Mutating a minibinder against a Nonlabens STAS domain-containing protein

The target was a STAS domain-containing protein from Nonlabens.

Target sequence: MALEIKNIEGVICIKGEVTTNRLTELKNYFTAALKFENRLVVNVCQVGHGQASLLFLLQQIKDSLSIDRSLIFFGSPDRNVKQLLKEINSPANYYQAA

Starting minibinder: VEREEVANERIRLPDGRTIRVVAVRVRRRGRTILTTEAVVEDEDGDPLRFFILVRGVRSDRDVRRAIERILSLALAAVQ

The two are predicted to dock like this:
Amino acid sequence: MALEIKNIEGVICIKGEVTTNRLTELKNYFTAALKFENRLVVNVCQVGHGQASLLFLLQQIKDSLSIDRSLIFFGSPDRNVKQLLKEINSPANYYQAA
Amino acid sequence: VEREEVANERIRLPDGRTIRVVAVRVRRRGRTILTTEAVVEDEDGDPLRFFILVRGVRSDRDVRRAIERILSLALAAVQ
């Protein structure tokens, strides 16, 4: 599964699936990108699997930034929560063991 | 709209992976845009694609700078 990192005028759009190896690569990428630009904007709405992990990574990077640098990011965390709630609330999964 | 490929290079990494870098100049309504793409390829792995769009790139020096930037970012990511 390919991972795409697209930078258009300082807005970084991430698309694909984020595995553990990809999280390390993305961390290294964002760290290097902050050396070229003091401000990054990251859109993770097109990430499928692993979006929550990526959002957590981005928050960790943001918390570690000096006051001179800025990291803004956004995604669709409610999409993952809505999918989880649908699975929990499904009557087909309700079953008592004897 | 006119598109011109201005660079297409392949770089071998010490771990056996390759980076293919392609740069394309796009002209539209008197404006010039440079797109650069770097793809880290492995025989057994999924590709990692980087894409950077820059406006106002007119000189060969600006093209070289864009290529160096995307290479630097791709190399940093895969260390």

All structures and binding changes described here were predicted by computation, and none was observed in an experiment.

The first mutant was Ala77Asn, in the binder's helix, where the alanine rested against target Tyr29. It scored far below the starting design, and no reliable bound structure emerged. Asparagine is larger and more polar than alanine, so it probably fitted poorly in a tight space beside the aromatic ring.

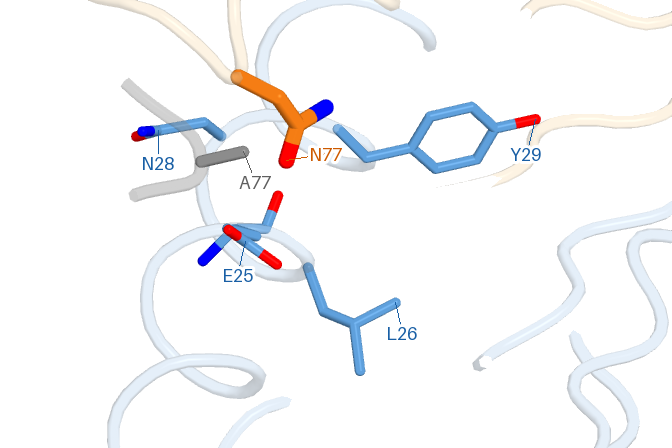
Ala77Asn near target Glu25, Leu26, Asn28 and Tyr29, with the old side chain in gray, the new one in orange and target residues in blue. Each close-up shows one of several predicted models, with close polar atoms joined by dashes; the text counts only contacts that most of the models share.

Phe51Trp changed the binder's fourth strand. The phenylalanine lay against target Lys6, while its backbone hydrogen-bonded to target Ile5 and Asn7, pairing a strand of one protein with a strand of the other. The calculation disfavored the mutation. Tryptophan made the same contacts, which left the decline unexplained, although the larger ring evidently found no new partner.

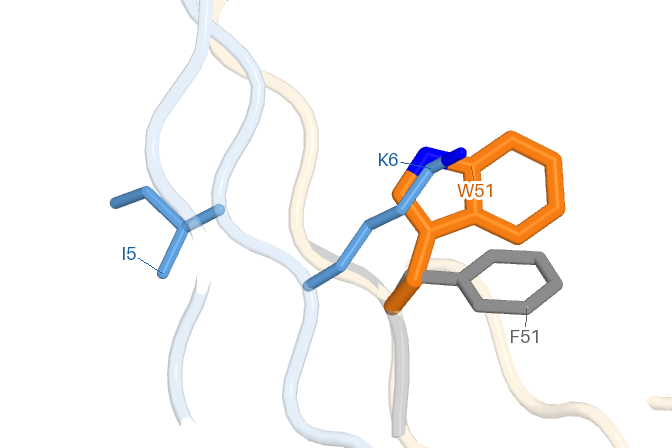
Phe51Trp beside target Ile5 and Lys6.

Gly45Arg altered a binder loop residue that had no lasting contact with the target. It was predicted to be beneficial, and this mutant became the best design so far. The arginine only grazed target Asn21, hardly enough to account for the gain. A positive charge may have suited this loop, which holds several acidic residues.

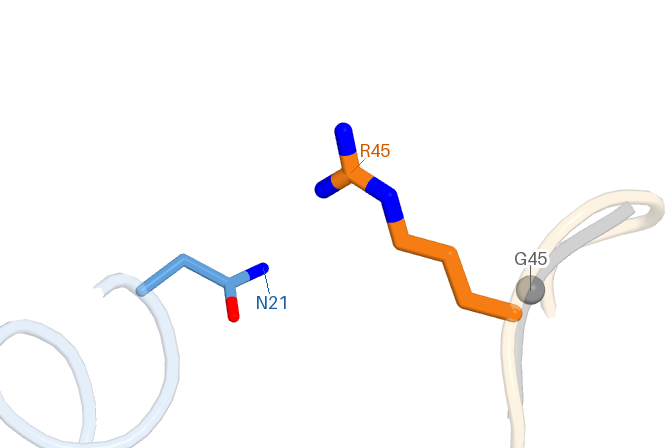
Gly45Arg with target Asn21.

Leu53Lys was made in the fourth strand, where the leucine touched target Ile8 and formed backbone hydrogen bonding with target Asn7. The prediction was neutral, and leucine was retained. Lysine kept those contacts and added a backbone bond to target Glu9, while binder Phe51 reached target Glu4. The long hydrocarbon stem of lysine can probably stand in for leucine against Ile8, leaving its charged tip in solvent.

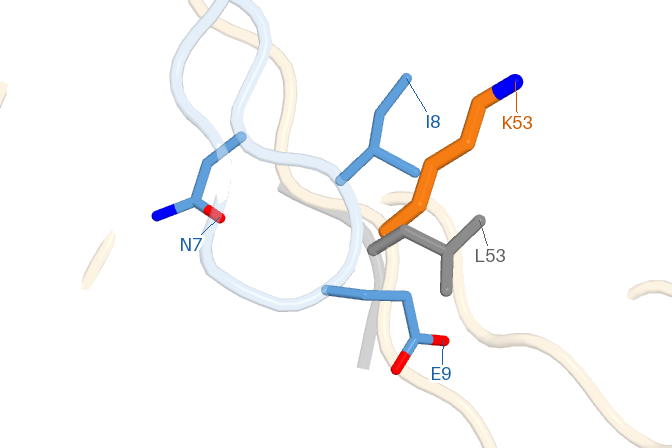
Leu53Lys with target Asn7, Ile8 and Glu9.

Pro47Glu lay in the loop leading into that strand. The proline contacted target Ala2, and its backbone bonded to target Leu3 and Arg22. The change was computed to be highly unfavorable. Glutamate preserved the hydrogen bonds but lost the contact with Ala2, and a new salt bridge between binder Arg17 and target Glu25 did not compensate. Proline restricts the backbone, so its removal may have loosened the entry to the paired strand.

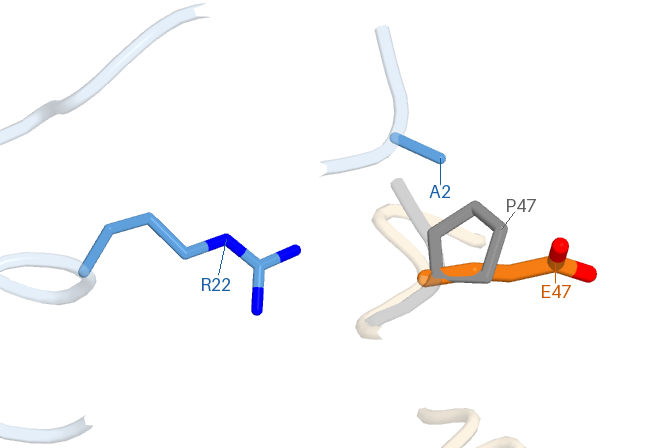
Pro47Glu with target Ala2 and Arg22.

Arg49Lys/Leu53Phe/Leu73Tyr combined strand and helix mutations. Binder Arg49 paired with the backbone of target Leu3 and Ile5 and leaned on target Glu4, and binder Leu53 sat by target Asn7 and Ile8. In the helix, Leu73 covered a hydrophobic patch formed by target Tyr29, Ala32, Ala33 and Phe36.

This mutant scored below the best design so far. All three positions kept their partners, and binder Lys49, Phe53 and Phe51 added contacts with target Ala2, Lys6 and Glu4, respectively. Binder Ala77, however, lost touch with target Tyr29. The bulky tyrosine at 73 may have propped the helix away, but its effect could not be separated from the others.

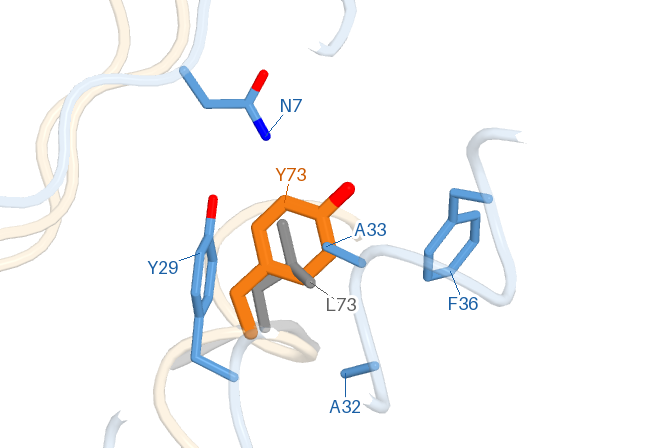
Leu73Tyr with target Asn7, Tyr29, Ala32, Ala33 and Phe36.

Phe50Trp/Leu73Val/Ala77Lys changed three binder residues that all touched target Tyr29. From the fourth strand, Phe50 also contacted target Ile5. Leu73 covered the hydrophobic patch, and the backbone of Ala77 now hydrogen-bonded to target Asn28. The combination was expected to hurt greatly, and the calculation could not settle on a bound arrangement. A larger ring, a shorter aliphatic group and a long charged side chain could each have disturbed the fit around Tyr29.

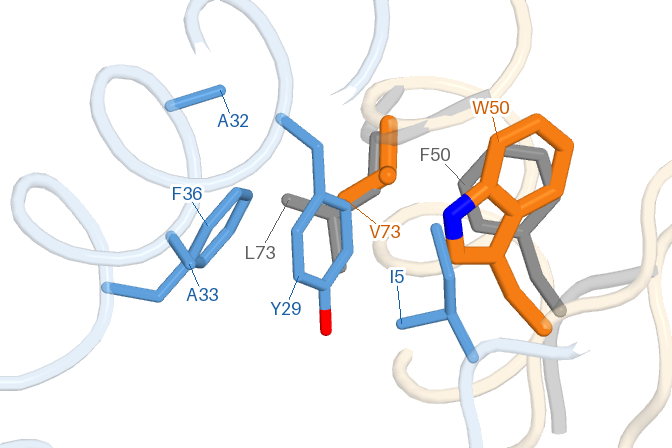
Leu73Val and Phe50Trp, laid onto the earlier design's pose, with target Ile5, Tyr29, Ala32, Ala33 and Phe36.

Phe50Trp was then made alone, replacing the ring that lay against target Ile5 and Tyr29. It scored far below the best design so far, again without a dependable complex. This mutation was therefore enough to disrupt the predicted interface, though that did not show Leu73Val or Ala77Lys to be harmless. The space between the target's strand and helix was probably too small for tryptophan.

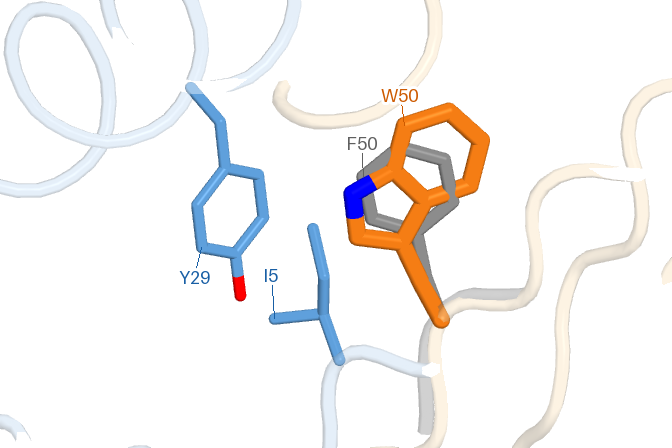
Phe50Trp with target Ile5 and Tyr29.

Leu48Phe/Leu73Phe/Ala77His placed rings at three binder positions. Leu48, in the fourth strand, had contacted target Leu3, while Leu73 lay on the hydrophobic patch and Ala77 met target Asn28 and Tyr29. The calculation strongly disfavored this mutant and left its placement on the target uncertain. Every side chain had grown, so crowding was a plausible cause, but no single mutation could be blamed.

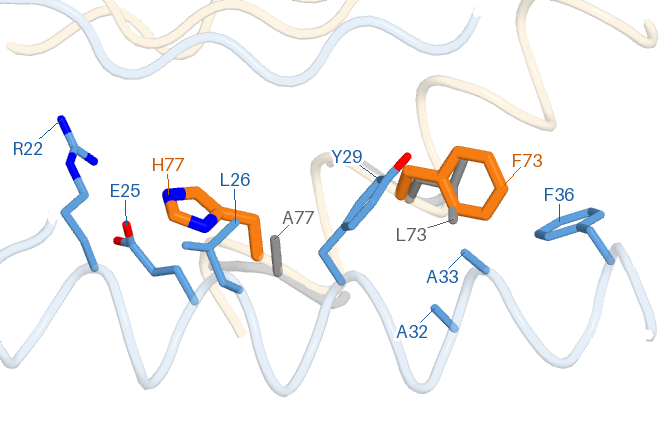
Leu73Phe and Ala77His, laid onto the earlier design's pose, with target Arg22, Glu25, Leu26, Tyr29, Ala32, Ala33 and Phe36.

In Arg49Glu/Leu53Asn/Ala76Gly, the first two binder positions belonged to the paired strand, with their side chains against target Glu4 and Ile8. Ala76, in the helix, lightly brushed target Asn28 and Ala32. The mutant was predicted to be severely deleterious, with no trustworthy bound structure. Glutamate could have been repelled by target Glu4, asparagine offers little nonpolar surface to Ile8, and glycine tends to destabilize helices. Any or all of these may have contributed.

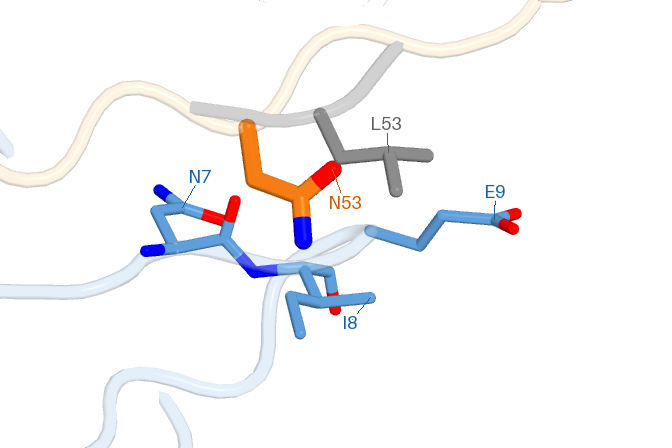
Leu53Asn, laid onto the earlier design's pose, with target Asn7, Ile8 and Glu9.

Pro47Val returned to the binder's loop proline, which touched target Ala2 and bonded through its backbone to target Leu3 and Arg22. The result was computed to be very unfavorable. Valine retained all of these contacts, so they did not explain the decline. Taken with Pro47Glu, this suggested that the backbone shape imposed by proline mattered more than simply having a nonpolar group beside Ala2.

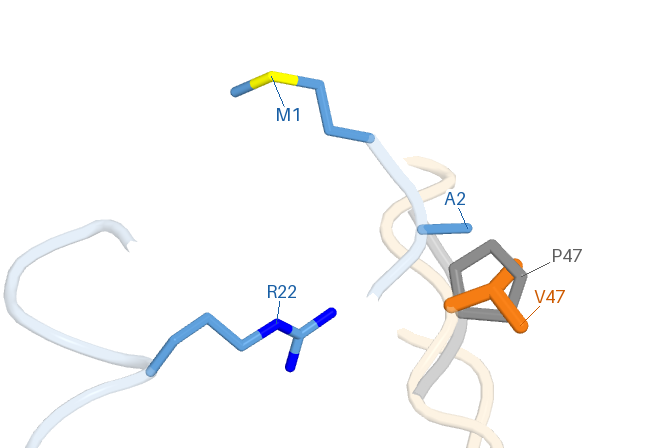
Pro47Val, with the old binder laid onto the new pose, beside target Met1, Ala2 and Arg22.

Gln79Pro replaced the binder's C-terminal residue, which made only a glancing contact with target Asn28. It was expected to hurt. Proline touched Asn28 just as lightly, and binder Val78 gained a contact with target Glu25. The interface offered no clear reason, but proline lacks a backbone amide hydrogen and may have distorted the end of the preceding helix.

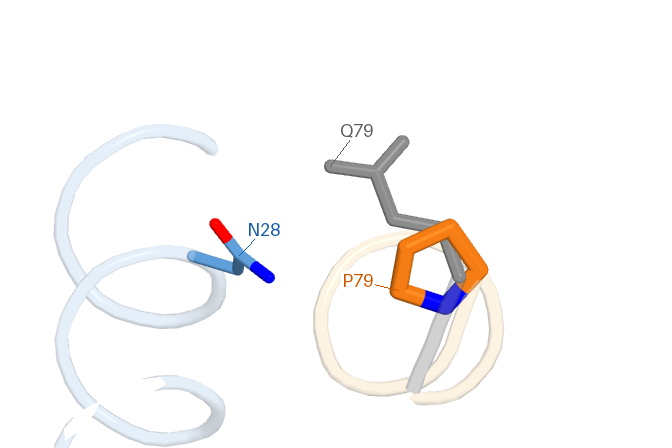
Gln79Pro beside target Asn28.

Arg55His changed the far end of the binder's paired strand, where arginine lay along target Glu9 and formed a salt bridge with it. The mutant scored below the best design so far. Histidine still touched Glu9, but a hydrogen bond replaced the salt bridge, and binder Phe51 picked up target Glu4. Being shorter and mostly uncharged at neutral pH, histidine was probably a poorer partner for the carboxylate.

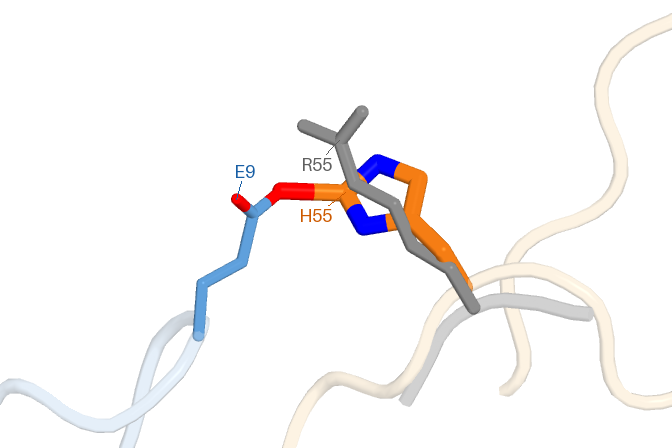
Arg55His with target Glu9.

Arg17Glu reversed a charge in the binder's second strand, at a residue that just reached target Glu25. The calculation disfavored it. The glutamate had no persistent target contact. Charges act over a distance, so even this marginal arginine may have supplied an attraction to Glu25 that the mutation turned into repulsion.

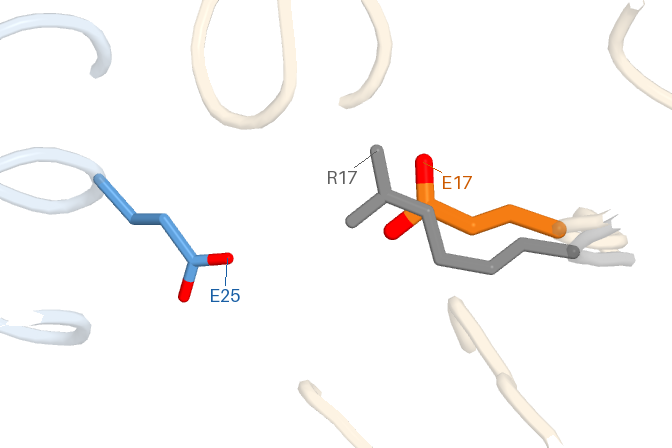
Arg17Glu near target Glu25.

Arg49Ile/Ile52Arg/Arg55Val rewrote much of the paired strand. Binder Arg49 had bonded to the backbone of target Leu3 and Ile5 and touched target Glu4, Ile52 had rested on target Asn7, and Arg55 had held the salt bridge to target Glu9.

The combination was predicted to be strongly deleterious, and the binder moved on the target. Binder Leu48 and Phe50 now paired with target Leu3, and binder Arg52 paired with target Ile5 and Asn7, bringing its charge close to the like charge of target Lys6. On the binder, Ile49 merely touched target Leu3, Val55 had no stable partner, and Asp46 lost its bonds to target Met1 and Arg22. The strand appeared to have slipped in register, perhaps because the arginines facing the target's glutamates had helped to align it.

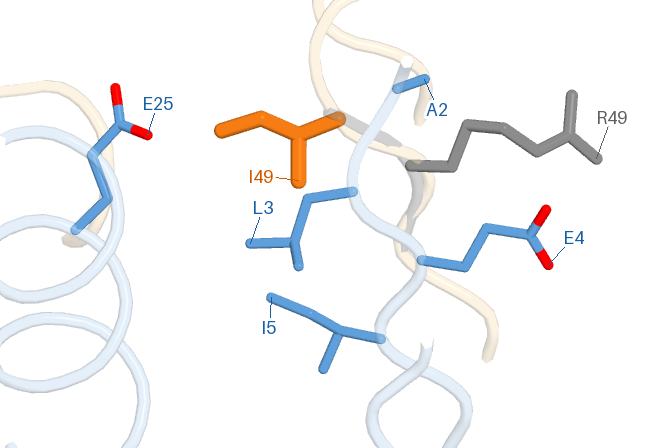
Arg49Ile with target Ala2, Leu3, Glu4, Ile5 and Glu25.

Leu48Phe was next made by itself, at the binder leucine that contacted target Leu3. It scored far below the best design so far. The ring reached target Leu3, Ile5, Arg22, Glu25 and Leu26, and binder Phe51 gained target Glu4, but binder Pro47 lost its backbone bond to target Arg22. The extra bulk probably displaced the neighboring loop, showing that a wider set of contacts need not mean a better fit.

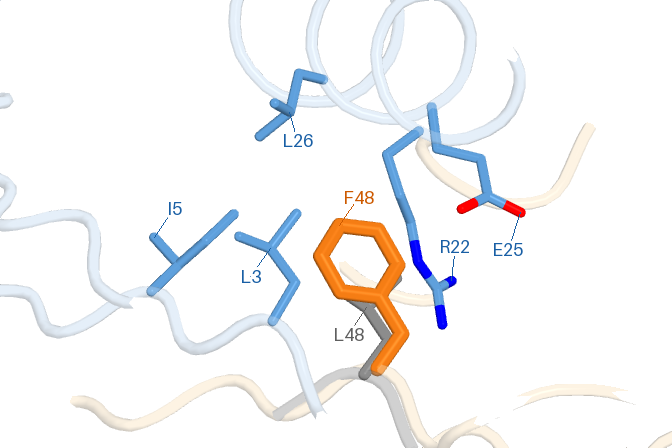
Leu48Phe among target Leu3, Ile5, Arg22, Glu25 and Leu26.

Leu48Glu put an acidic side chain at the same site against target Leu3. It too was expected to hurt badly, and no convincing complex was obtained. A carboxylate would probably have been partly buried among nonpolar groups, close to target Glu25. Together, the two substitutions suggested that this position needed both hydrophobic character and moderate size.

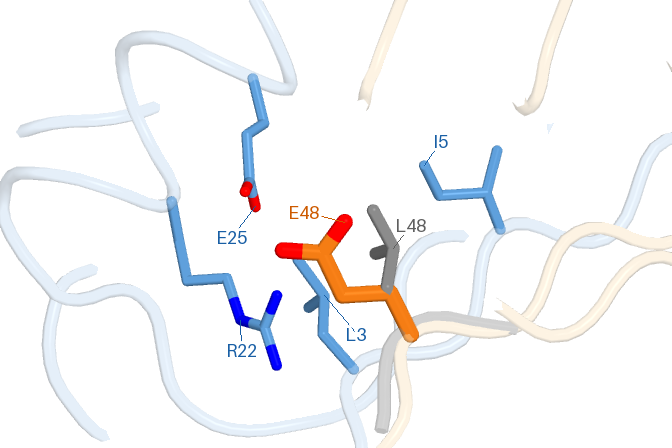
Leu48Glu, laid onto the earlier design's pose, with target Leu3, Ile5, Arg22 and Glu25.

Val24Ile added a methylene group in the binder's second strand, at a position without sustained target contact. The change was computed to be favorable and was carried forward with Gly45Arg as the best design so far. Isoleucine also stayed clear of the target, so any benefit was presumably indirect, perhaps through better packing within the binder.

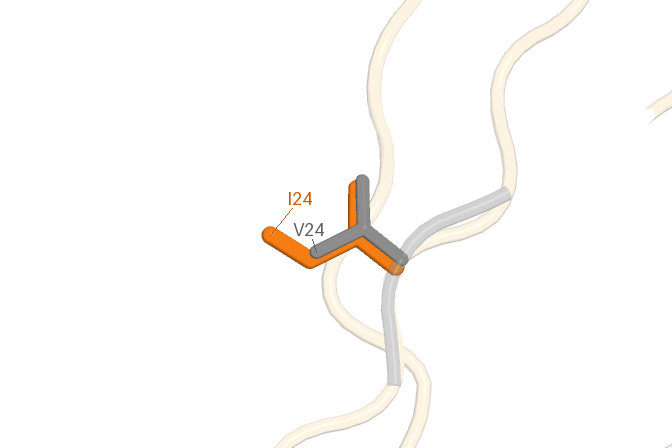
Val24Ile, with no target residue close enough to be drawn.

Glu41Ser/Phe50Ile/Phe51Gly made three binder side chains smaller. Glu41, in the third strand, had no regular target partner. Phe50 lay against target Ile5 and Tyr29, and Phe51 touched target Lys6 while pairing with the backbone of target Ile5 and Asn7.

This mutant scored above the best design so far, and all three mutations were kept. Ser41 remained off the interface, Ile50 preserved the contacts with Ile5 and Tyr29, and Gly51 gave up Lys6 but kept the backbone pairing. Binder Leu48 gained target Ile5 and lost a contact it had by then formed with target Glu25. Less bulk may have let the strand settle more comfortably, consistent with the poor predictions for tryptophan at 50 and 51, but the credit could not be assigned to one mutation.

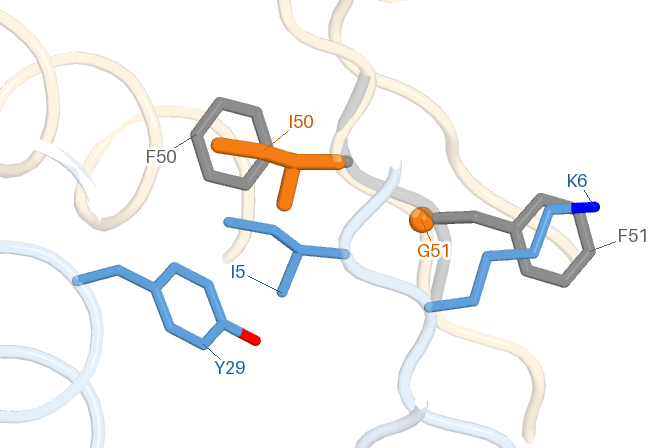
Phe51Gly and Phe50Ile with target Ile5, Lys6 and Tyr29.

The best design overall was Val24Ile/Glu41Ser/Gly45Arg/Phe50Ile/Phe51Gly, which scored far above the start and had a confidently predicted interface. In this complex, binder Arg45 formed a salt bridge with target Glu25, although it also lay near the positive charge of target Arg22.

Final sequence: VEREEVANERIRLPDGRTIRVVAIRVRRRGRTILTTEAVVSDEDRDPLRIGILVRGVRSDRDVRRAIERILSLALAAVQ

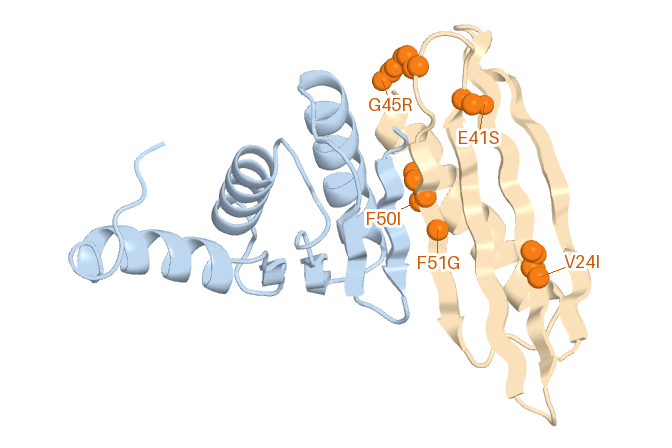
The whole final complex, with the target in pale blue, the binder in pale orange and side chains that differ from the start as orange spheres.

Taken together, the predictions favored a binder strand paired in register with the target backbone from Leu3 to Glu9. It was entered through binder Asp46, against target Met1 and Arg22, and Pro47, which neither glutamate nor valine could replace. Medium-sized hydrophobic side chains suited binder position 48, against target Leu3 and Ile5, and position 50, against target Ile5 and Tyr29. Position 51 could do without a side chain in the final combination, and position 53 accepted leucine or lysine beside target Ile8.

The best designs also kept a binder helix on the target's Tyr29, Ala32, Ala33 and Phe36, with leucine at 73 and a small alanine at 77, although position 73 was never varied alone. Around the edges, the calculation favored arginine at binder 55 for target Glu9 and at 17 and 45 near target Glu25. Binder Arg49 beside target Glu4 and Arg69 paired with target Glu37 fitted that pattern but were not tested singly. The changes to avoid, according to the predictions, were larger rings at 48, 50 and 51, acids near target Glu25, bigger polar groups at 77, proline at 79, and anything that shifted the strand pairing.